A lone tryptophan sits on a strand of the binding site, which also takes in neighbouring strands, a helix and a loop rich in glycine and proline. The target is a sensor histidine kinase from Actinomycetes, possibly just one domain of it, and the binder is a nanobody. All structures and outcomes here come from computation, and none has been checked at the bench.

Target sequence: MAEAGVYVRLEVSGPAGATPPPAVELTGYRIIQESLTNVLRHGGARQATVHVRWEPDGVLITVTNPLTAPPTGEGGSGIPGMRDRVLALGGEFAAGPVSCAAFEVRAHLPIKGPS

Starting nanobody: EVQLVESGGGLVQPGGSLRLSCAASGYTFNRYEIGWYRQAPGKGREFVAAIIGPSATEYADSVKGRFTISRDNSKNTVYLQMNSLRAEDTAVYYCAAHHILRPGVDYWGQGTQVTVSS

The predicted pose of the binder on its target:
């Protein structure tokens, strides 16, 4: 029997046939995995929405989960590691409450590198 | 190329159970959402359930609490345990694989018939 986990909704948008370069693929996967692990460890409600949106210059990944109580402990979340990975690719990273009821991890991973 | 082969469909009475299997060839384990869609006669395909990684799952509201998706990584196989089956669950069930960063379903199985009838 599978253990209790995170109920997730995954939505991916972008042009047909879009394929991430290997560094973006690895980093994107890690951001999603670590964010869902955070929901499992720290979320009162074990639910999350994952959006992956392809843009001309990169991939925007957003992981949102509900907050069932005010946030009180942000330590041990993996967020510094995720930020470091995104910044190493030249991307943009943010994480935190986006309302009193929701927390969001947002990462923009560049695809078409500096020319 | 990834190939998906479904099995486990059949005829079952209302209230009964079936377990569907989706065996994947080609390596899909870590980077794909693997899941199930179904298509009833005269209807479009509808999402049923999917699993991402070891423990993240998604279910359609119509099956939540009755169906359970799981995976066996050693066999590269995803299972759909269907309990408390109803006539409206009658459909062809398709396994599908979707790279978690790519839009759209990348691979479809051939389908397996599930019929719930007295």
């Amino acid at each position: 029997m599978a253990e209790a986990g995170v109920y997730v909704r995954l939505e991916v948008s972008g042009p047909a046939g879009a394929t991430p370069p290997p560094a973006v693929e690895l980093t994107g996967y890690r951001i999603i995995q670590e964010s869902l692990t955070n929901v499992l460890r720290h979320g009162g409600a074990r639910q999350a929405t994952v959006h992956v949106r392809w843009e001309p210059d990169g991939v925007l990944i957003t992981v949102t989960n509900p907050l069932t109580a005010p946030p009180t402990g942000e330590g041990g979340s993996g967020i510094p590691g995720m930020r470091d990975r995104v910044l190493a690719l030249g991307g943009e990273f943010a994480a935190g409450p986006v309302s009193c009821a929701a927390f969001e991890v947002r990462a923009h991973l560049p695809i078409k590198g500096p020319s | 190329e990834v190939q998906l082969v479904e099995s486990g469909g059949g005829l079952v009475q209302p209230g009964g159970s079936l377990r569907l299997s989706c065996a994947a060839s080609g390596y899909t384990f870590n980077r794909y959402e693997i899941g199930w869609y179904r298509q009833a006669p005269g209807k479009g395909r509808e999402f049923v359930a999917a699993i991402i990684g070891p423990s993240a799952t998604e279910y359609a509201d119509s099956v939540k609490g009755r169906f359970t998706i799981s995976r066996d990584n050693s066999k590269n196989t995803v299972y759909l345990q269907m309990n408390s089956l109803r006539a409206e669950d009658t459909a062809v069930y398709y396994c599908a694989a979707h790279h978690i960063l790519r839009p759209g379903v990348d691979y479809w199985g051939q389908g397996t018939q599930v019929t719930v009838s007295s």

Numbering runs sequentially along each chain, without an antibody scheme. At the outset, the binder's CDR2 makes backbone hydrogen bonds with target Val6 and Val8, CDR1 meets the helix at Glu25, and CDR3 reaches the loop and Trp54. Each design is compared with the parent, meaning the best design so far.

## Design 1: Y59V

Y59V, in CDR2, performs about as well as the parent in silico. The binder's tyrosine rests against target Tyr7, whereas the shorter valine finds no lasting partner. That aromatic contact seems to contribute little, and the parent stays.

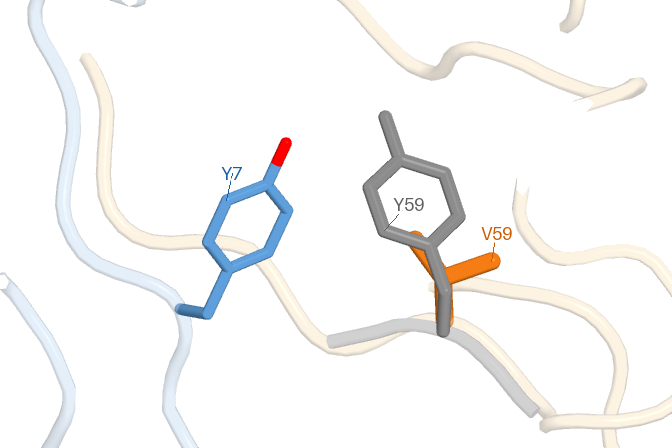
Y59V beside target Tyr7, with the old side chain gray, the new one orange and the target blue. Here and below, any dashes link polar atoms that lie close in one sampled model; the description keeps to bonds found in a majority of the models.

## Design 2: S55I

With S55I in CDR2, the design outperforms the parent in silico. Isoleucine keeps serine's backbone hydrogen bond to target Val6 and adds packing against Leu36, Thr37 and Leu40 on the helix. Covering this largely nonpolar patch probably explains the gain, and Ile55 is carried forward.

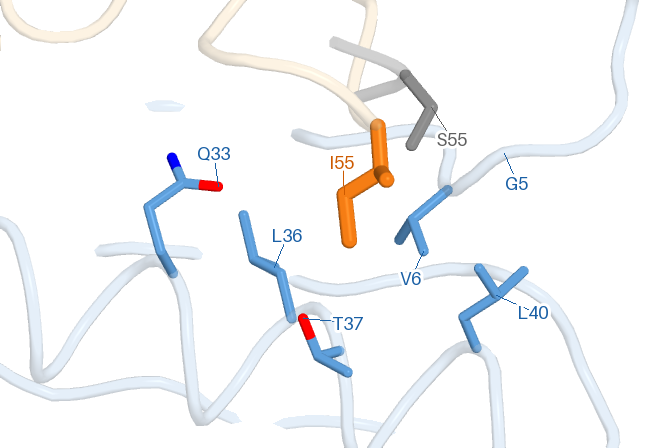
S55I with target Val6, Leu36, Thr37 and Leu40.

## Design 3: N30S/L101F

N30S/L101F, spanning CDR1 and CDR3, underperforms in silico and is dropped. Binder Ser30 makes a backbone hydrogen bond to target Tyr29, which asparagine only grazed. Phe101 keeps leucine's partners and adds target Gly28, but its CDR3 neighbours lose packing on the target loop. This pair alone cannot tell us which edit is responsible.

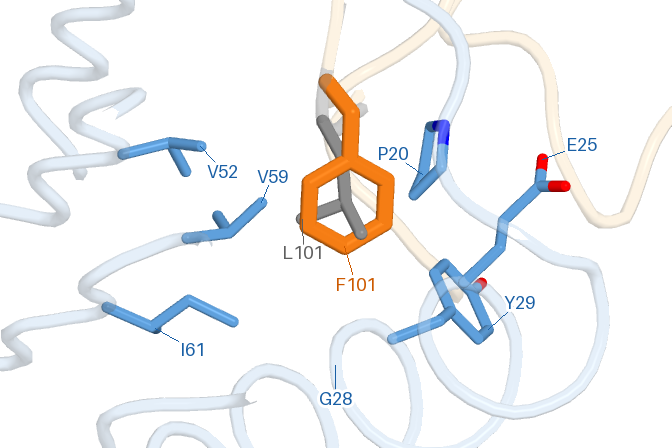
L101F among target Pro20, Glu25, Gly28, Val52 and Ile61.

## Design 4: P103G

The CDR3 edit P103G underperforms the parent by a wide margin in silico. Proline lies against target Val12, Gly14 and Ala18, while glycine merely brushes Val12, and binder Leu101 and Arg102 lose loop contacts too. The ring likely supplies both a packing surface and the stiffness that positions its neighbours.

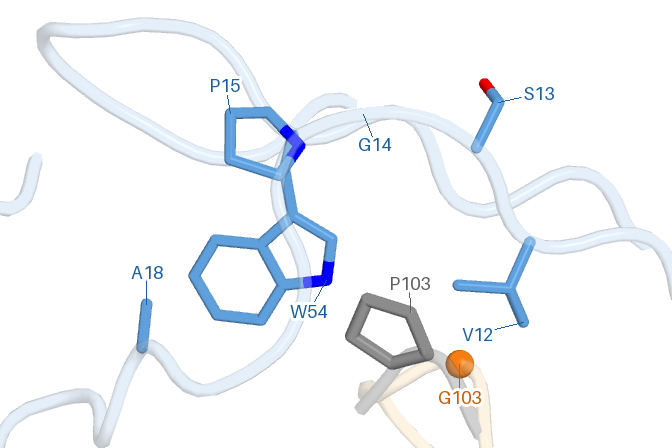
P103G with target Val12, Gly14 and Ala18.

## Design 5: R31H/R102K

R31H/R102K comes out level with the parent in silico and is not kept. In CDR1, His31 trades arginine's salt bridge with target Glu25 for packing on Tyr29. In CDR3, Lys102 lies along target Ala18, Thr19 and Pro20 as arginine does, as one might expect of another long, flexible, positive side chain.

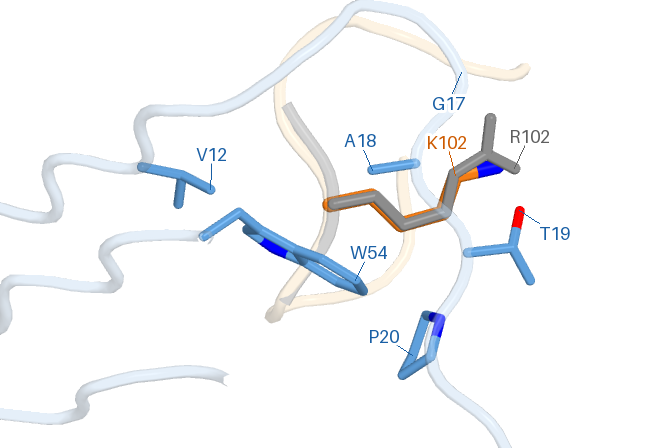
R102K alongside target Ala18, Thr19 and Pro20.

## Design 6: R31N

R31N makes no clear difference in silico, so the parent stands. Asparagine gives up the salt bridge and only skims target Glu25 and Tyr29. The charge pair apparently adds little, as often happens where water competes for both partners.

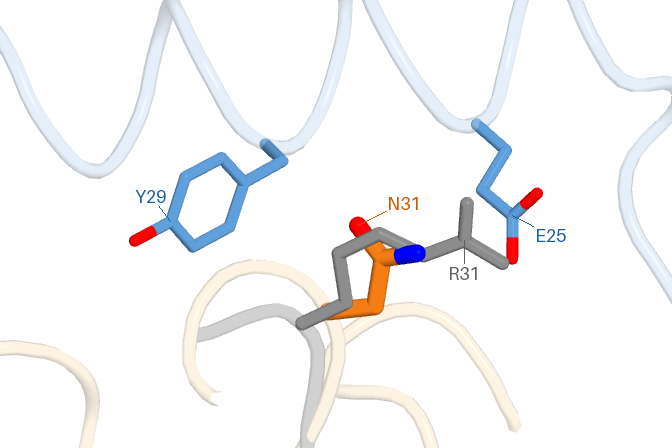
R31N near target Glu25 and Tyr29.

## Design 7: L101F

On its own, L101F underperforms the parent in silico, so the setback in design 3 does not require N30S. Like leucine, phenylalanine contacts target Pro20, Glu25, Val52 and Ile61 and bonds to Trp54 through its backbone. It also reaches Gly28, but binder Arg102 and Pro103 again shed loop contacts, suggesting that the ring fits at its neighbours' expense.

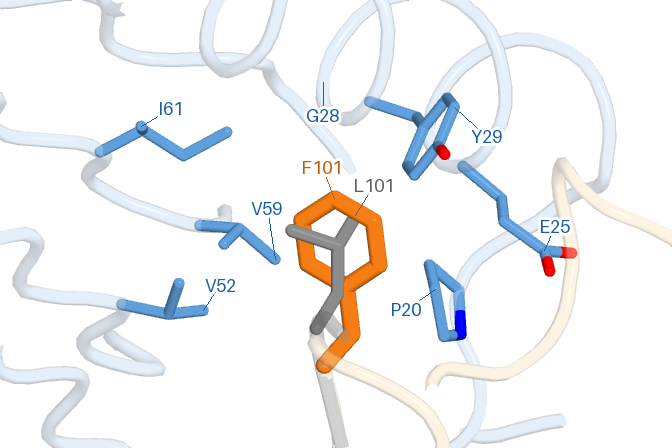
L101F with target Pro20, Gly28, Val52 and Ile61.

## Design 8: I100M

In silico, the CDR3 edit I100M roughly matches the parent, which is retained. Methionine meets target Tyr29 and Ile32 just as isoleucine does. This part of the helix seems to accept either a branched or an unbranched hydrophobic chain.

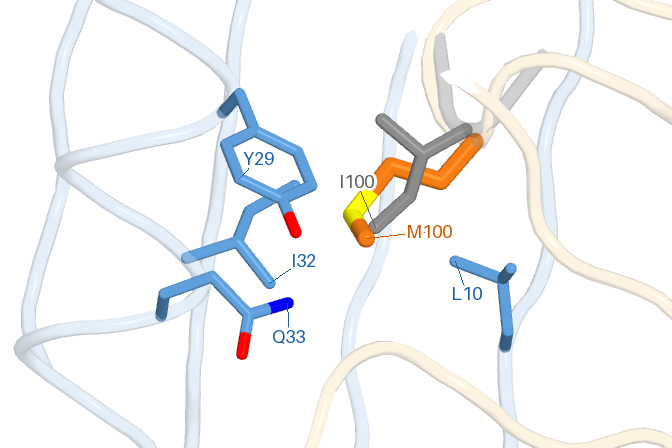
I100M against target Tyr29 and Ile32.

## Design 9: T57G

T57G, in CDR2, underperforms in silico. The backbone hydrogen bonds to target Val6 and Val8 survive, but packing shifts elsewhere, with binder Ile55 losing target Leu36. Threonine favors an extended backbone, so the flexibility of glycine may make this strand pairing more costly.

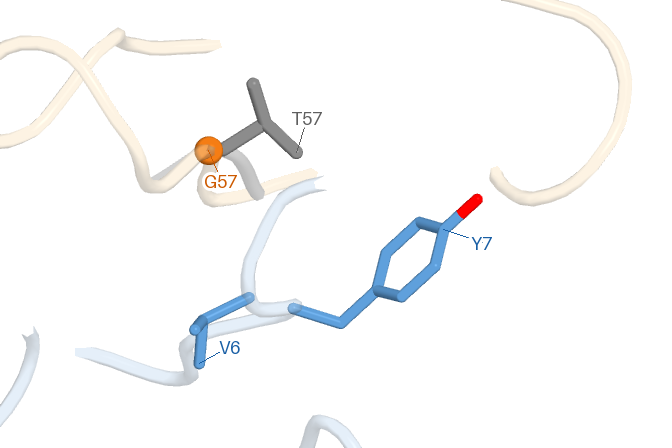
T57G beside target Val6 and Tyr7.

## Design 10: T57S

T57S is on a par with the parent in silico and is not adopted. Serine preserves the backbone bonds to target Val6 and Val8, and other contacts are unchanged. Set against glycine, this suggests that a small side chain helps here while threonine's methyl group is dispensable.

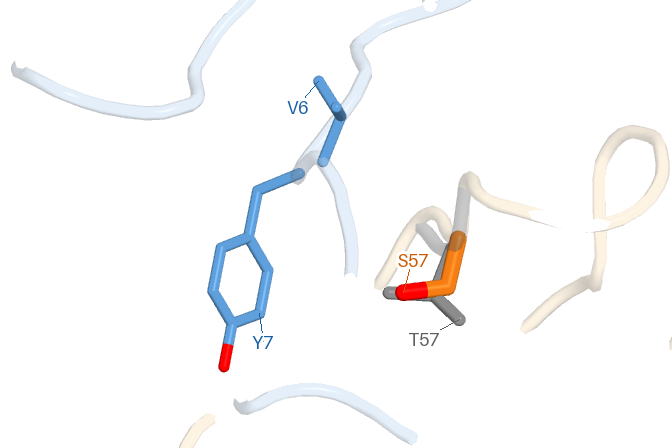
T57S beside target Val6 and Tyr7.

## Design 11: R102W

With R102W in CDR3, the design heavily underperforms in silico. Arginine follows target Ala18, Thr19 and Pro20, whereas tryptophan keeps only Pro20 and turns to Glu25 and Trp54. Binder Leu101 and Pro103 also lose loop contacts. The bulky indole appears to disturb the way CDR3 sits along the loop.

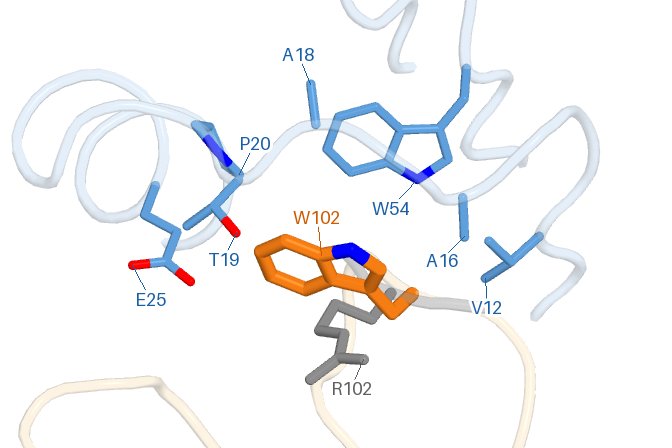
R102W among target Ala18, Thr19, Pro20, Glu25 and Trp54.

## Design 12: R31F

R31F, in CDR1, outperforms the parent in silico. The salt bridge goes, but phenylalanine still lies against target Glu25 and extends to Leu26 and Tyr29, while binder Ile100 regains target Leu10. Broad nonpolar coverage of the helix, which arginine, histidine and asparagine did not provide, is the likely advantage. Phe31 joins Ile55 in the parent.

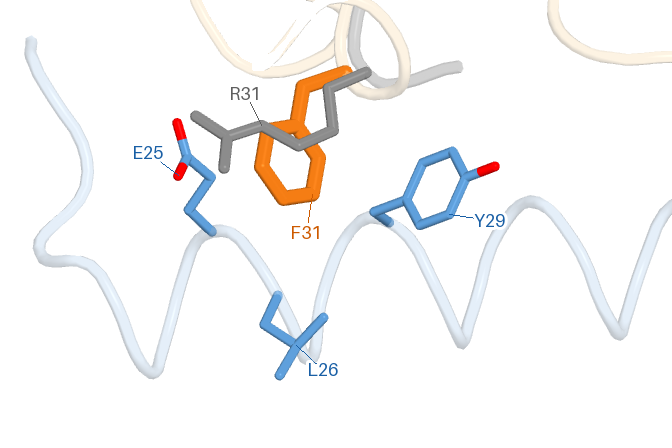
R31F against target Glu25, Leu26 and Tyr29.

## Design 13: E58N

The CDR2 edit E58N underperforms in silico and is set aside. Glutamate lies along target Val8 and Arg9 and hydrogen-bonds to the backbone of Leu10. The shorter, neutral asparagine instead packs against and bonds to target Tyr7, which binder Tyr59 no longer contacts. In this parent, that seems a poor exchange.

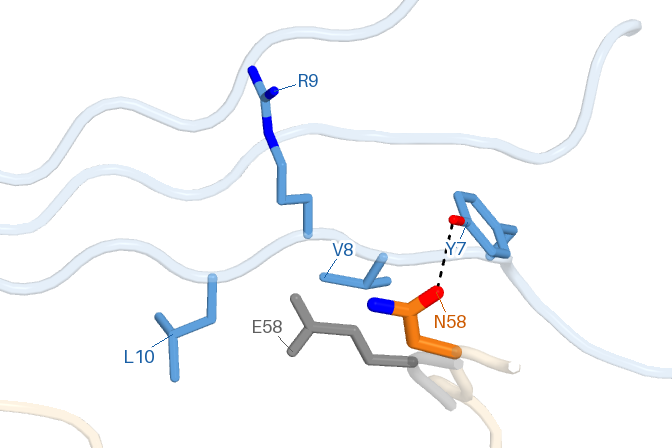
E58N with target Tyr7, Val8, Arg9 and Leu10.

## Design 14: G53M/E58N

Together, the CDR2 edits G53M/E58N outperform the parent in silico, and both are carried forward. Where glycine had no stable contact, Met53 reaches target Tyr29 and Gln33. Asn58 leaves target Arg9 and Leu10, leaning on Tyr7 and bonding to the backbone of Val8. Since E58N alone set the same parent back, the gain points to methionine's added helix packing, though the edits may depend on each other.

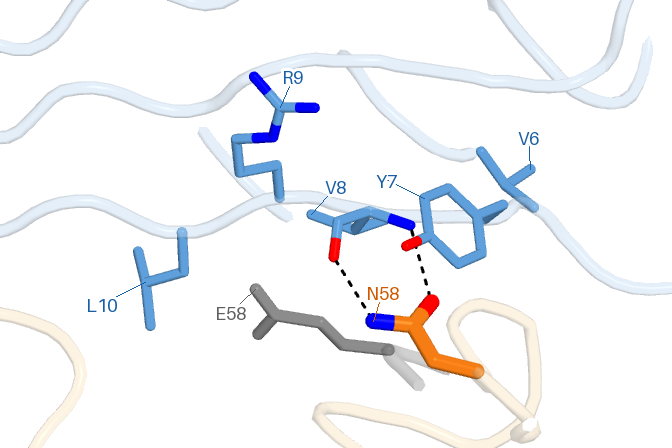
E58N along the target strand from Val6 to Leu10.

## Design 15: I55Y

I55Y leaves performance in silico about where it was, and Ile55 stays. Tyrosine keeps the backbone bond to target Val6, covers the same Leu36, Thr37 and Leu40, and adds a hydrogen bond to Thr37. Covering the patch seems to be what counts, with no evident benefit from the extra bond.

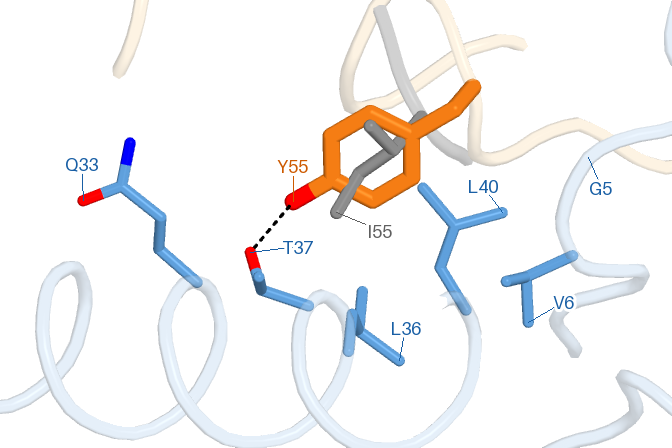
I55Y with target Val6, Leu36, Thr37 and Leu40.

## Design 16: I100L/R102L

I100L/R102L, both in CDR3, underperforms the parent severely in silico. Leu100 retains target Tyr29 but loses Leu10. Leu102 still lies on the target loop, yet cannot replace the hydrogen bonds that arginine now makes to Thr19 and the backbone of Gly17 and Ala18. Their loss is a plausible cause, but neither edit is isolated.

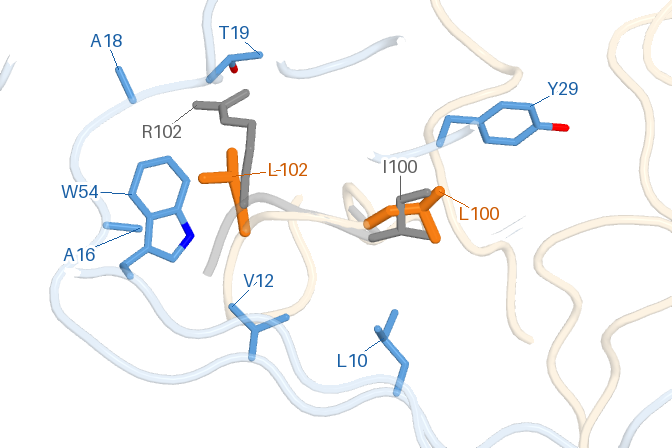
I100L/R102L with target Leu10, Ala18, Thr19, Tyr29 and Trp54.

## Design 17: F31L/L101H

In silico, F31L/L101H greatly underperforms the parent. No reliable placement emerges for this variant, so there are no new contacts to interpret. The edits remove the CDR1 ring from the target helix and put a polar group where binder Leu101 meets target Glu25, Gly28 and Val52. Either or both could be responsible.

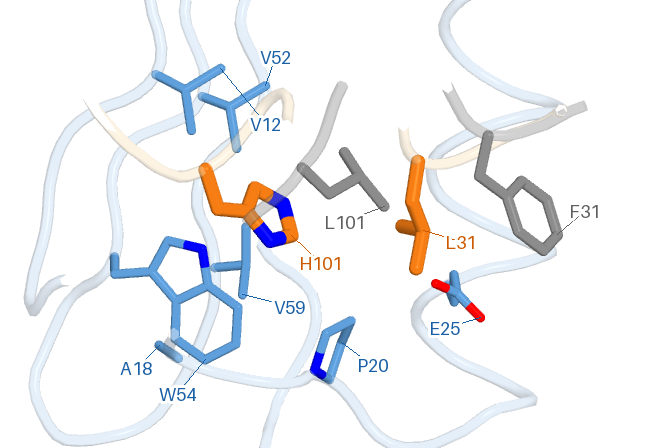
F31L/L101H laid onto the parent's pose, with target Pro20, Glu25, Val52 and Trp54.

## Design 18: L101F

Made in the current parent, L101F underperforms in silico. The ring keeps leucine's contacts and adds target Pro20, Val59 and Ile61, but binder Arg102 loses its bond to target Gly17, and CDR2 contacts rearrange around Val8. As before, extra bulk here seems to cost more elsewhere than it gains locally.

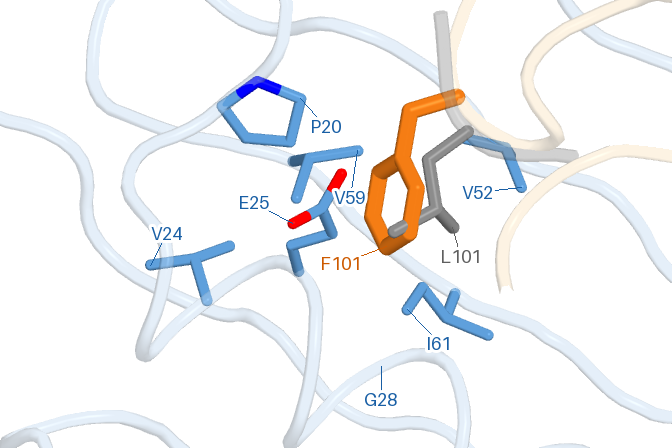
L101F among target Pro20, Gly28, Val52, Val59 and Ile61.

## Design 19: F31R

F31R restores the starting residue and underperforms the parent sharply in silico. The salt bridge to target Glu25 returns, but the packing on Glu25, Leu26 and Tyr29 disappears. This supports the inference that a flat hydrophobic face suits this stretch of helix better than a complementary charge.

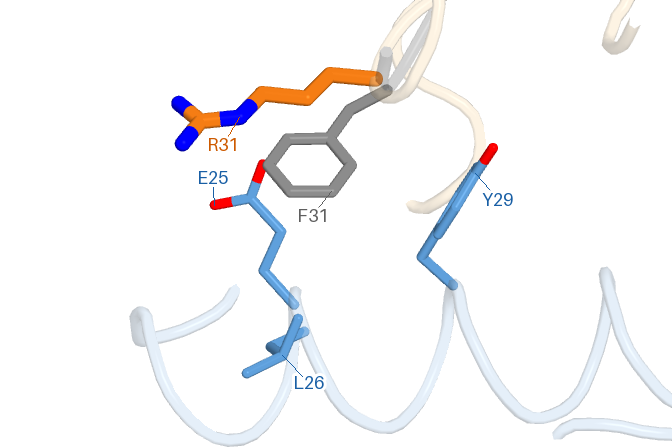
F31R beside target Glu25, Leu26 and Tyr29.

## What the target wants

The best overall is design 14, which carries R31F/G53M/S55I/E58N. It far outperforms the starting nanobody in silico, and its interface is predicted with confidence.

Final nanobody: EVQLVESGGGLVQPGGSLRLSCAASGYTFNFYEIGWYRQAPGKGREFVAAIIMPIATNYADSVKGRFTISRDNSKNTVYLQMNSLRAEDTAVYYCAAHHILRPGVDYWGQGTQVTVSS

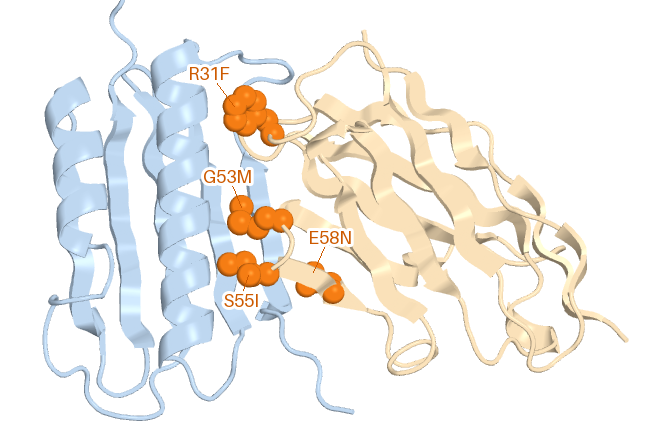
The whole final complex, with the target pale blue, the binder pale orange and the side chains that differ from the start as orange spheres.

The predictions favor hydrophobic coverage of the target helix. That means phenylalanine at binder position 31 over target Glu25, Leu26 and Tyr29, methionine at 53 against Tyr29 and Gln33, and isoleucine or tyrosine at 55 over Leu36, Thr37 and Leu40. A salt bridge to Glu25 does not substitute for that packing.

Along the target strand, they favor backbone pairing through binder positions 55 and 57, with threonine or serine at 57 and not glycine. Binder Tyr59 appears replaceable, and Asn58 is supported only in company with Met53.

In CDR3, they favor the starting chemistry: isoleucine or methionine at 100, leucine at 101, a long positive side chain at 102 and proline at 103. The changes to avoid there are phenylalanine at 101, tryptophan and possibly leucine at 102, and glycine at 103, all of which come with lost contacts to the target loop in the models.